User: How can a binder grip a largely helical surface that mixes aromatic rings with charged side chains, when burying a charge costs it its surrounding water? The target is a DUF4398 domain-containing protein from Pseudonocardiaceae, and the binder is a nanobody.

Target sequence: MNSRSKSGREIRTLAQANELLGSQRPRQSAPLTEWLTFYRHSAAVYAEVAEIDRGHHHEALYWASRERARAEEIVSEIDRAKRNQAADLTQR

Starting nanobody: QVQLVETGGGLVQPGGSLRLSCTASGFTISDYDMHWVRQAPGKGLEWLSGILRSGSHTFYADSVKGRFTISRDNAKNTLYLQMNSLQPDDTAVYFCAKEGSSYNEPDYYYWGQGTQVTVSS

Predicted complex (target, then binder):
């Protein structure tokens, strides 16, 4: 997943970012790594559009921050799973 | 049951101030990102402000930045919006909103009934 739409159209407004990211949202059952990729991508899109759509600058910064926080939650979940795997192997 | 009850609206003159309250029940507000939105007559919803669940960052729409302040009191399970320098264009029904809790859930909000704010001379 990248910051450009499949059609190649540049994202210039907050509304366009919302539409694009809504269409790219993974299925609920998607693996954690796919969700992590999505939230990192989404955060980058909102951060970029915040500097283009100046009338919605602060709102776009909010969404960038919210998406970053969601990515951090997923990283923590992956790290917890890795620690559990390491603990399991050491008790063999 | 999740419930949000907004209070504190009323009639105020231009330049005046109001503080809105949103009391939550059925969930702990510090576990969720919380928002203020408004709907002016004949218009759609406008996002005004948000607070991350950690409490570390607050955000404001450009139209209200510098005039409005979001805050919360976790002990009272209550969200606030301090509104200063009110203008006639701020006339609207104001709602607080709760986001969903999980990364893989659909984005959706619970809303209160709202509180009317009227700014007129």
């Amino acid at each position: 997943m990248n910051s450009r739409s499949k059609s190649g159209r540049e994202i210039r407004t907050l509304a366009q970012a919302n539409e694009l990211l809504g269409s790219q949202r993974p299925r609920q059952s998607a693996p954690l790594t796919e969700w992590l990729t999505f939230y990192r991508h989404s955060a980058a899109v909102y951060a970029e559009v915040a500097e283009i759509d100046r009338g919605h600058h602060h709102e776009a910064l909010y969404w960038a921050s919210r998406e970053r926080a969601r990515a951090e939650e997923i990283v923590s979940e992956i790290d917890r799973a890795k620690r559990n795997q390491a603990a399991d192997l050491t008790q063999r | 049951q999740v419930q949000l009850v907004e209070t504190g609206g009323g009639l105020v003159q231009p330049g005046g101030s109001l503080r809105l309250s949103c009391t939550a029940s059925g969930f702990t507000i510090s576990d969720y990102d919380m928002h203020w939105v408004r709907q002016a007559p004949g218009k759609g919803l406008e996002w005004l402000s948000g607070i991350l669940r950690s409490g570390s960052h607050t955000f404001y729409a450009d139209s209200v930045k510098g005039r409005f302040t979001i805050s919360r009191d976790n002990a009272k399970n209550t969200l606030y919006l301090q509104m200063n320098s009110l203008q006639p264009d701020d006339t609207a029904v104001y709602f607080c909103a709760k986001e969903g809790s999980s990364y893989n859930e659909p984005d959706y909000y619970y809303w209160g009934q709202g509180t009317q704010v009227t700014v007129s001379s």

Reply: It has to match shape and charge together. Every binding effect described here, like every structure, is computed rather than measured. Numbering is sequential along each chain, without an antibody scheme. Edits always apply to the baseline, the best nanobody so far.

User: What do Y103L and D107G do in CDR3?

Reply: The start has no reliable pose, so the old contacts are unknown. The pair is predicted to be damaging. This design cannot be placed either, leaving no structural explanation.

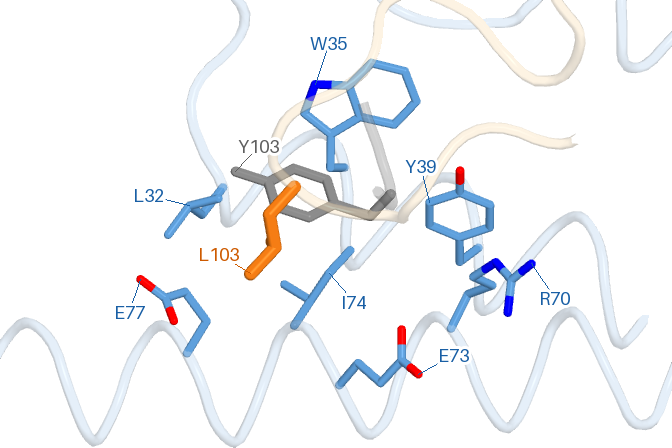
Y103L near target L32, W35, Y39 and I74, with the old side chain gray, the new one orange and target residues blue. The close-ups each come from a single predicted structure, whose polar contacts are dashed; the text follows the consensus of the predictions, so the two can differ.

User: And R53D with F59V, in CDR2?

Reply: Again the old contacts are unknown. The design is disfavored by the calculation. It reverses a charge and removes a ring, but without a dependable pose neither can be blamed.

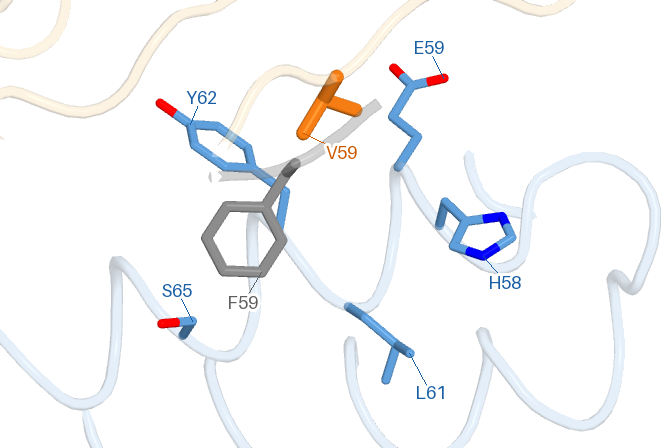
F59V near target L61, Y62 and S65.

User: What about H35V in CDR1, with N104Y and E105D in CDR3?

Reply: None of these positions has known partners in the start. Together the edits are predicted to be advantageous, and this design becomes the baseline. A pose emerges, with V35 against target Y62, Y104 against target W35, and D105 lacking a steady partner. Which edit helps is unclear, since none is isolated.

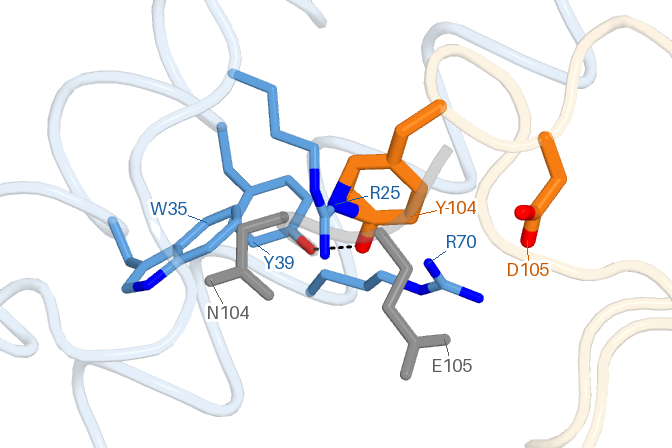
N104Y and E105D near target R25 and W35, with the old binder overlaid on the new pose.

User: How do H57E in CDR2 and Y109D in CDR3 fare?

Reply: Binder H57 has no consistent contact, while Y109 rests on target W63. The calculation favors this design, and both edits carry forward. E57 grazes target S65, and D109 has no lasting contact. Added negative charge might suit the site's arginines, but direct contacts do not explain the gain.

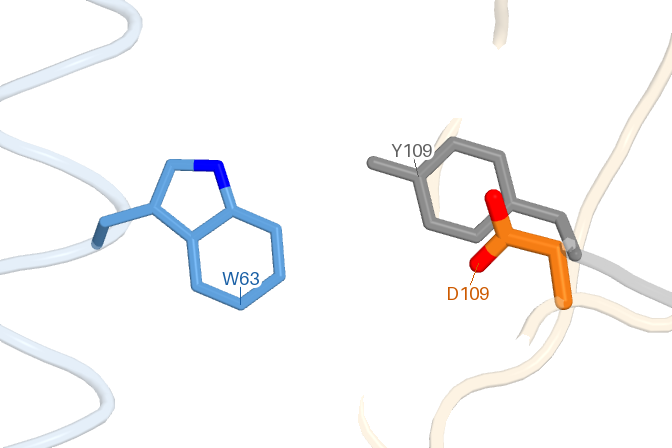
Y109D beside target W63.

User: What happens with S102D and D107W?

Reply: S102, in CDR3, brushes target R70, and D107 forms a salt bridge with target R66. These edits are predicted to be damaging. D102 still only brushes R70, while W107 lies against target L21, W63 and R66, with a backbone hydrogen bond to R66. The added packing apparently cannot replace the charge pair.

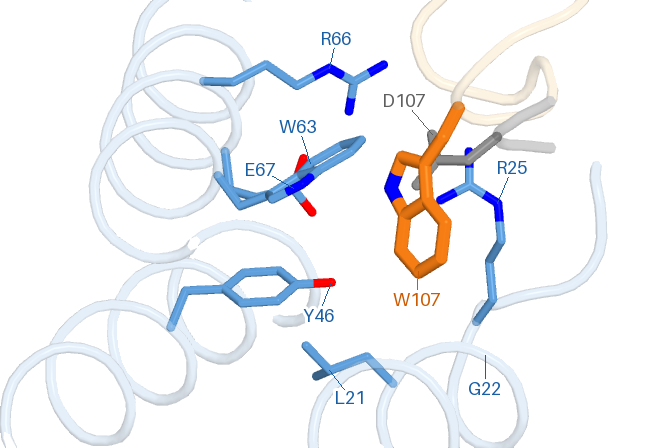
D107W among target L21, W63 and R66.

User: Consider R53Q, G100Q and Y103I together.

Reply: R53 pairs with target E73, near the like charge of R70. In CDR3, G100 makes a backbone hydrogen bond to target R70, and Y103 makes one to target Y39 while nestling among L32, W35, Y39 and I74. The combination is strongly disfavored by the calculation. Q53 loses the salt bridge, Q100 bonds to target R66 instead, and I103 makes only glancing contacts. Losing the ring's hydrophobic packing probably contributes.

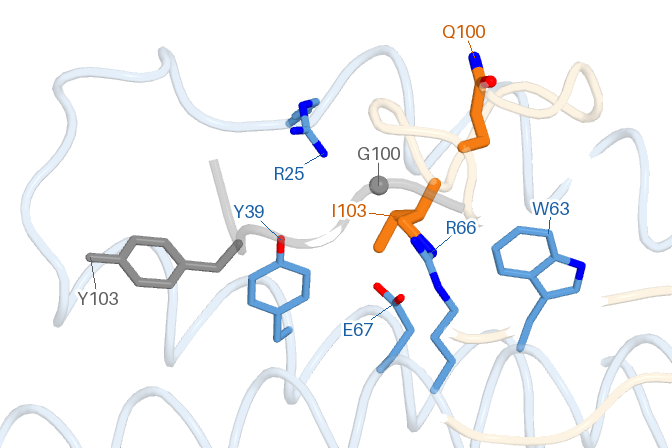
Y103I and G100Q near target Y39, W63 and R66, with the old binder overlaid on the new pose.

User: What about F59M and P106D?

Reply: F59 lies against target L61, Y62 and S65, and P106 in CDR3 skims target R25. The pair is predicted to be severely damaging. No reliable pose remains, perhaps because the binder loses both a well-fitting ring and a loop-stiffening proline.

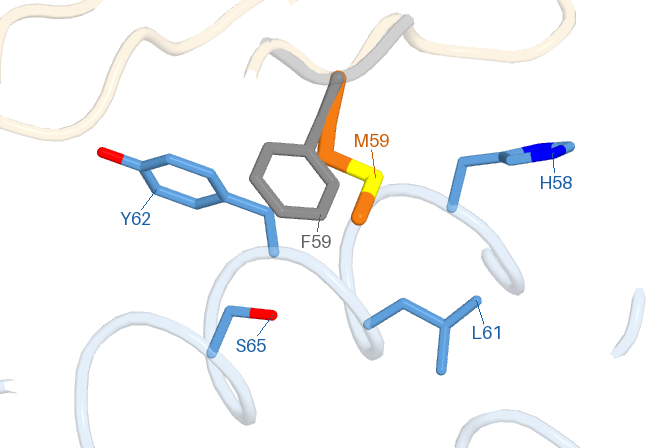
F59M near target L61, Y62 and S65.

User: And F59Y with G50M, both in CDR2?

Reply: F59 has those same partners, and G50 just reaches target Y62. The calculation strongly disfavors this design. Its placement is uncertain despite the retained ring. Methionine's bulk or tyrosine's hydroxyl could crowd the space around target Y62.

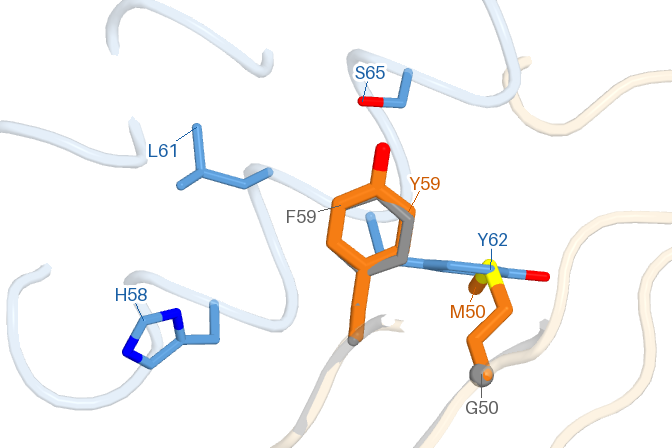
F59Y and G50M overlaid on the baseline pose, near target L61 and Y62.

User: What do Y103P and D105E do?

Reply: Y103 occupies the hydrophobic patch around target W35, and in this baseline D105 has a backbone hydrogen bond to target R25. The edits are predicted to be damaging. P103 merely grazes R25, and E105 has no steady partner, so lost packing and lost hydrogen bonding are both plausible causes.

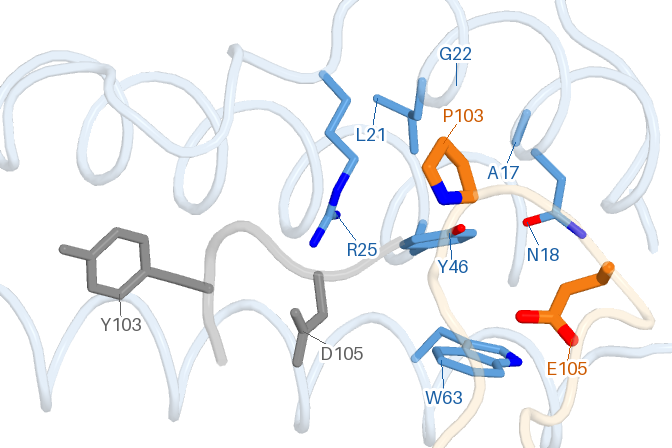
Y103P and D105E near target L21, R25 and W63, with the old binder overlaid on the new pose.

User: How about R53K with D107G?

Reply: R53 bridges to target E73, and D107 to target R66. This pair is disfavored by the calculation. K53 preserves its salt bridge, whereas G107 hardly reaches R66, which suggests the missing carboxylate is the greater cost.

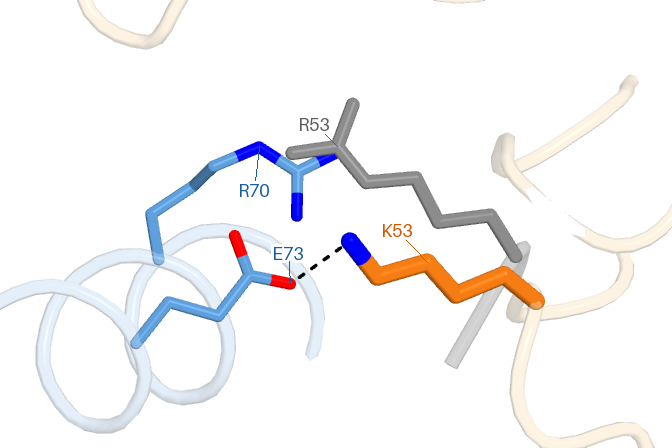
R53K beside target R70 and E73.

User: And G50D with E99S?

Reply: G50 lightly touches target Y62, while E99 in CDR3 leans on target W63 and pairs with R66. The change is predicted to be very damaging. With no trustworthy pose, the reason is tentative: it removes an acid that has a positive partner and adds one beside an aromatic ring.

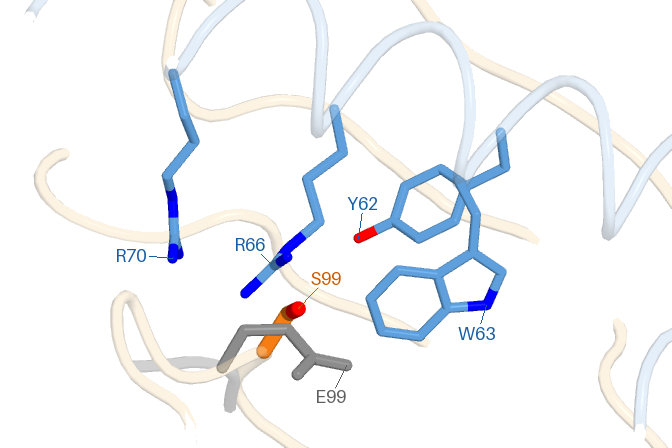
E99S overlaid on the baseline pose, near target W63, R66 and R70.

User: What if V35H and Y104N restore two starting residues?

Reply: V35 contacts target Y62, and Y104 contacts target Q28 and W35. The design is favored by the calculation and becomes the baseline. H35 and N104 keep those partners, and N104 adds a hydrogen bond to the backbone of Q28. The pose shifts: binder framework residue W47 gains target W63, and binder D62 gains target G55 and H56, while binder D33 loses its salt bridges to target R66 and R70. The new bond and broader framework contact may outweigh those losses.

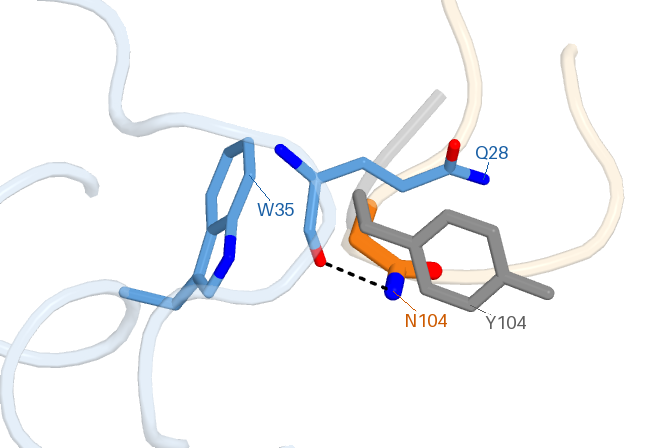
Y104N beside target Q28 and W35.

User: What do G100Q and D107W do on this baseline?

Reply: G100 keeps its backbone bond to target R70, and D107 now bridges target R25 and R66, close to the like charge of E67. The pair is predicted to be highly damaging. Q100 hydrogen-bonds to R70, and W107 spreads over target W63, R66, E67 and R70, bonding to E67. Both of the aspartate's bridges vanish, along with some framework contacts, which probably outweighs the additions.

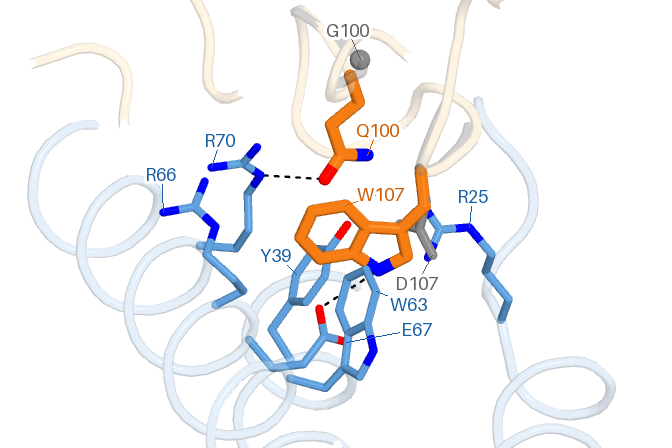
D107W and G100Q among target W63, R66, E67 and R70.

User: What about F59I with P106L?

Reply: F59 rests on target Y62, and P106 only skirts target R25. This design is sharply disfavored by the calculation and has no settled pose. Both replacements are nonpolar, so shape or backbone rigidity may matter more than hydrophobicity alone.

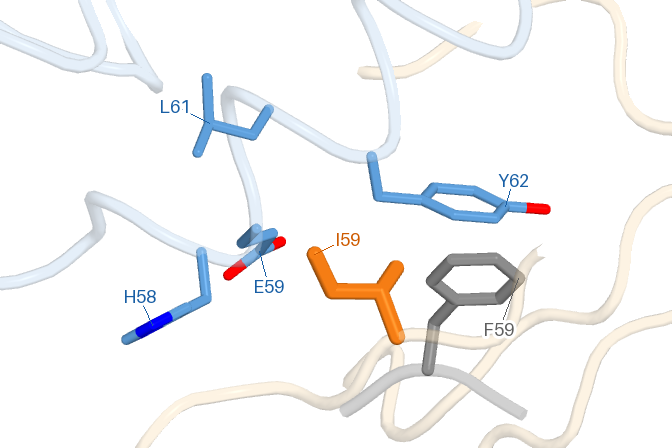
F59I near target H58, L61 and Y62.

User: How do F59D and D107E fare?

Reply: F59 again meets target Y62, and D107 links target R25 and R66. The calculation heavily disfavors these edits. D59 contacts target H58 and Y62, while E107 lies on target W63 without either salt bridge. Side-chain length may matter as well as charge at 107, though an acid replacing the ring at 59 could also be costly.

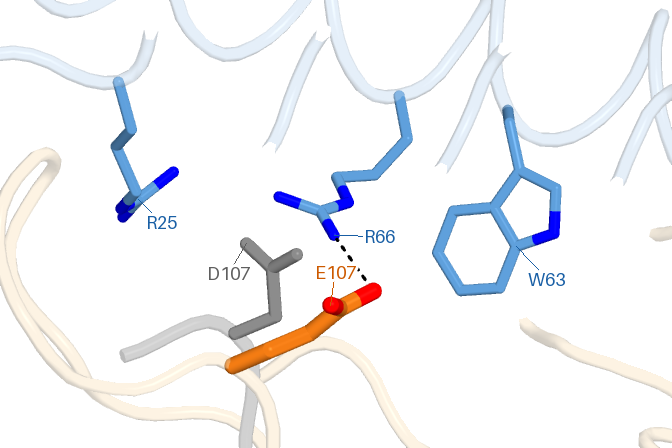
D107E near target R25, W63 and R66.

User: And S102W with N104K?

Reply: S102 grazes target R70, while N104 sits against target Q28 and W35 and bonds to the backbone of Q28. The edits are predicted to be severely damaging. The binder cannot be placed reliably. Tryptophan may crowd the loop, and lysine adds positive charge near an arginine-rich surface.

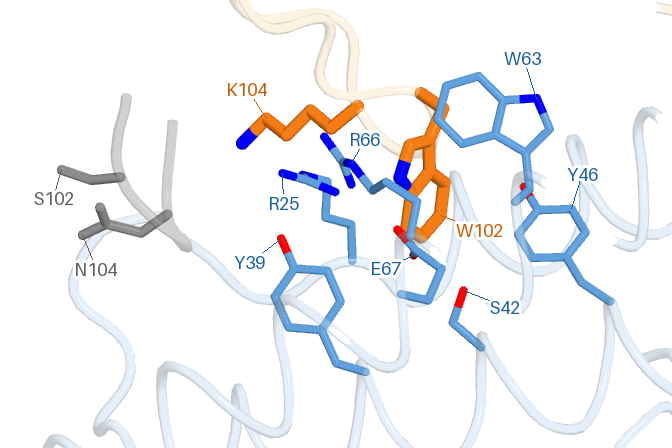
N104K and S102W overlaid on the baseline pose, near target R25, Y39, W63 and R66.

User: What happens with G100Q and D107Q?

Reply: G100 bonds through its backbone to target R70, and D107 pairs with target R25 and R66. The design is strongly disfavored by the calculation, and its pose is uncertain. Glutamine can make hydrogen bonds but not salt bridges, so neutralizing 107 is a plausible cost, as is adding a side chain at 100.

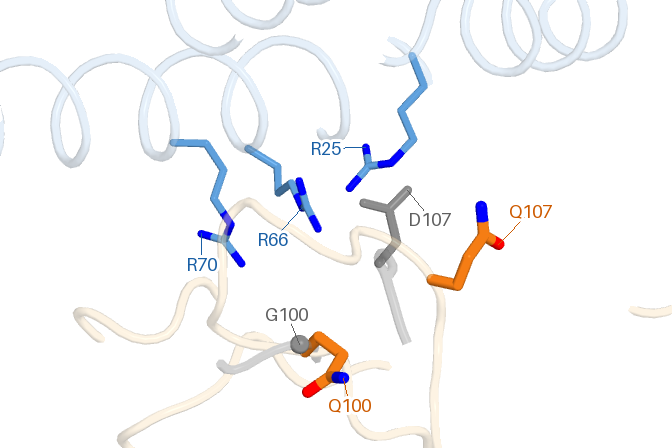
D107Q and G100Q near target R25, R66 and R70.

User: How do Y103L and D107G fare on the current baseline?

Reply: Here Y103 lies against target L32, W35 and I74, with a backbone bond to Y39, and D107 holds its two arginines. The pair is predicted to be very damaging. No dependable pose survives, probably because the loop gives up an aromatic anchor and a charged one at once.

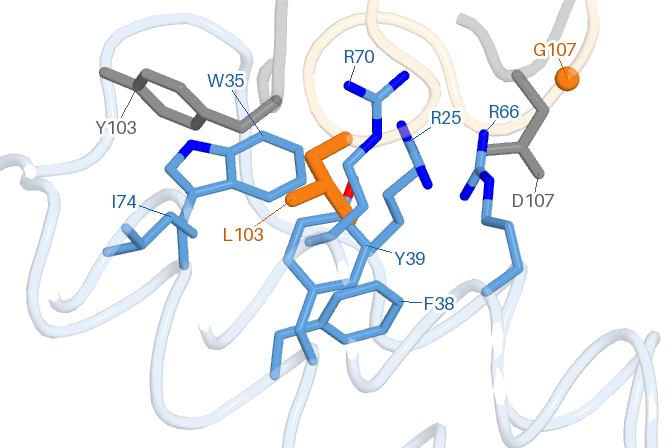
Y103L and D107G overlaid on the baseline pose, near target R25, W35, R66 and I74.

User: And G100D with S102K?

Reply: G100 has its backbone bond to target R70, which S102 lightly touches. The calculation heavily disfavors this design. The binder adopts a different pose, with D100 just reaching target R66 and K102 skimming target R25 and R66. The loop may need glycine's small size or backbone freedom, and the arginines may repel lysine.

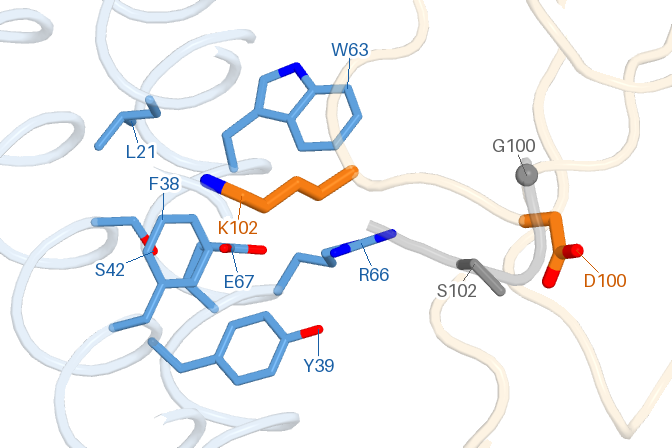
S102K and G100D near target W63, R66 and E67, with the old binder overlaid on the new pose.

User: Which design is best overall?

Reply: The baseline reached with V35H and Y104N. It differs from the start by H57E, E105D and Y109D and is strongly favored over it by the calculation, although its predicted interface is only moderately confident.

Final nanobody: QVQLVETGGGLVQPGGSLRLSCTASGFTISDYDMHWVRQAPGKGLEWLSGILRSGSETFYADSVKGRFTISRDNAKNTLYLQMNSLQPDDTAVYFCAKEGSSYNDPDYDYWGQGTQVTVSS

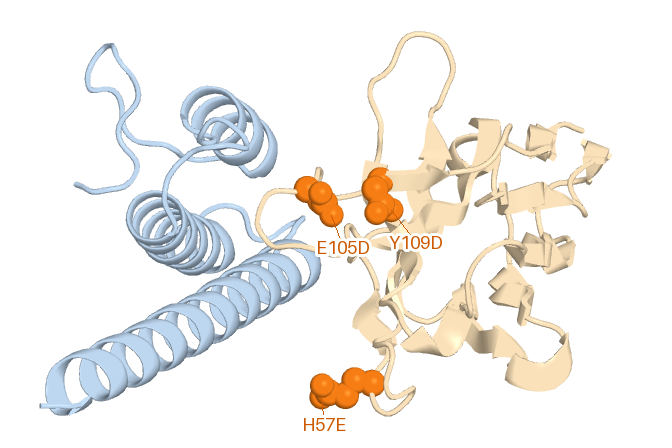
The whole final complex, with the target pale blue, the binder pale orange and the side chains that differ from the start as orange spheres.

User: What does this target want from a binder?

Reply: The predictions favor a CDR3 that offers acids to the target's arginines: binder E99 for target R66 and R70, and a short aspartate at 107 for target R25 and R66. They favor tyrosine at 103 against target L32, W35 and I74, asparagine at 104 for the backbone of target Q28, and glycine at 100 and aspartate at 105, whose backbones bond to target R70 and R25 respectively.

An aromatic cluster adds to the modelled interface, with binder H35, W47 and F59 on target Y62, and binder W47 and Y108 on target W63. Framework residue D62 hydrogen-bonds to the backbone of target H57, H58 and E59.

The predictions disfavor designs that replace binder F59, Y103 or D107, even with similar residues, that enlarge G50, G100 or S102, or that give up R53, E99 or P106. Because the edits come in groups, each single-position preference remains an inference.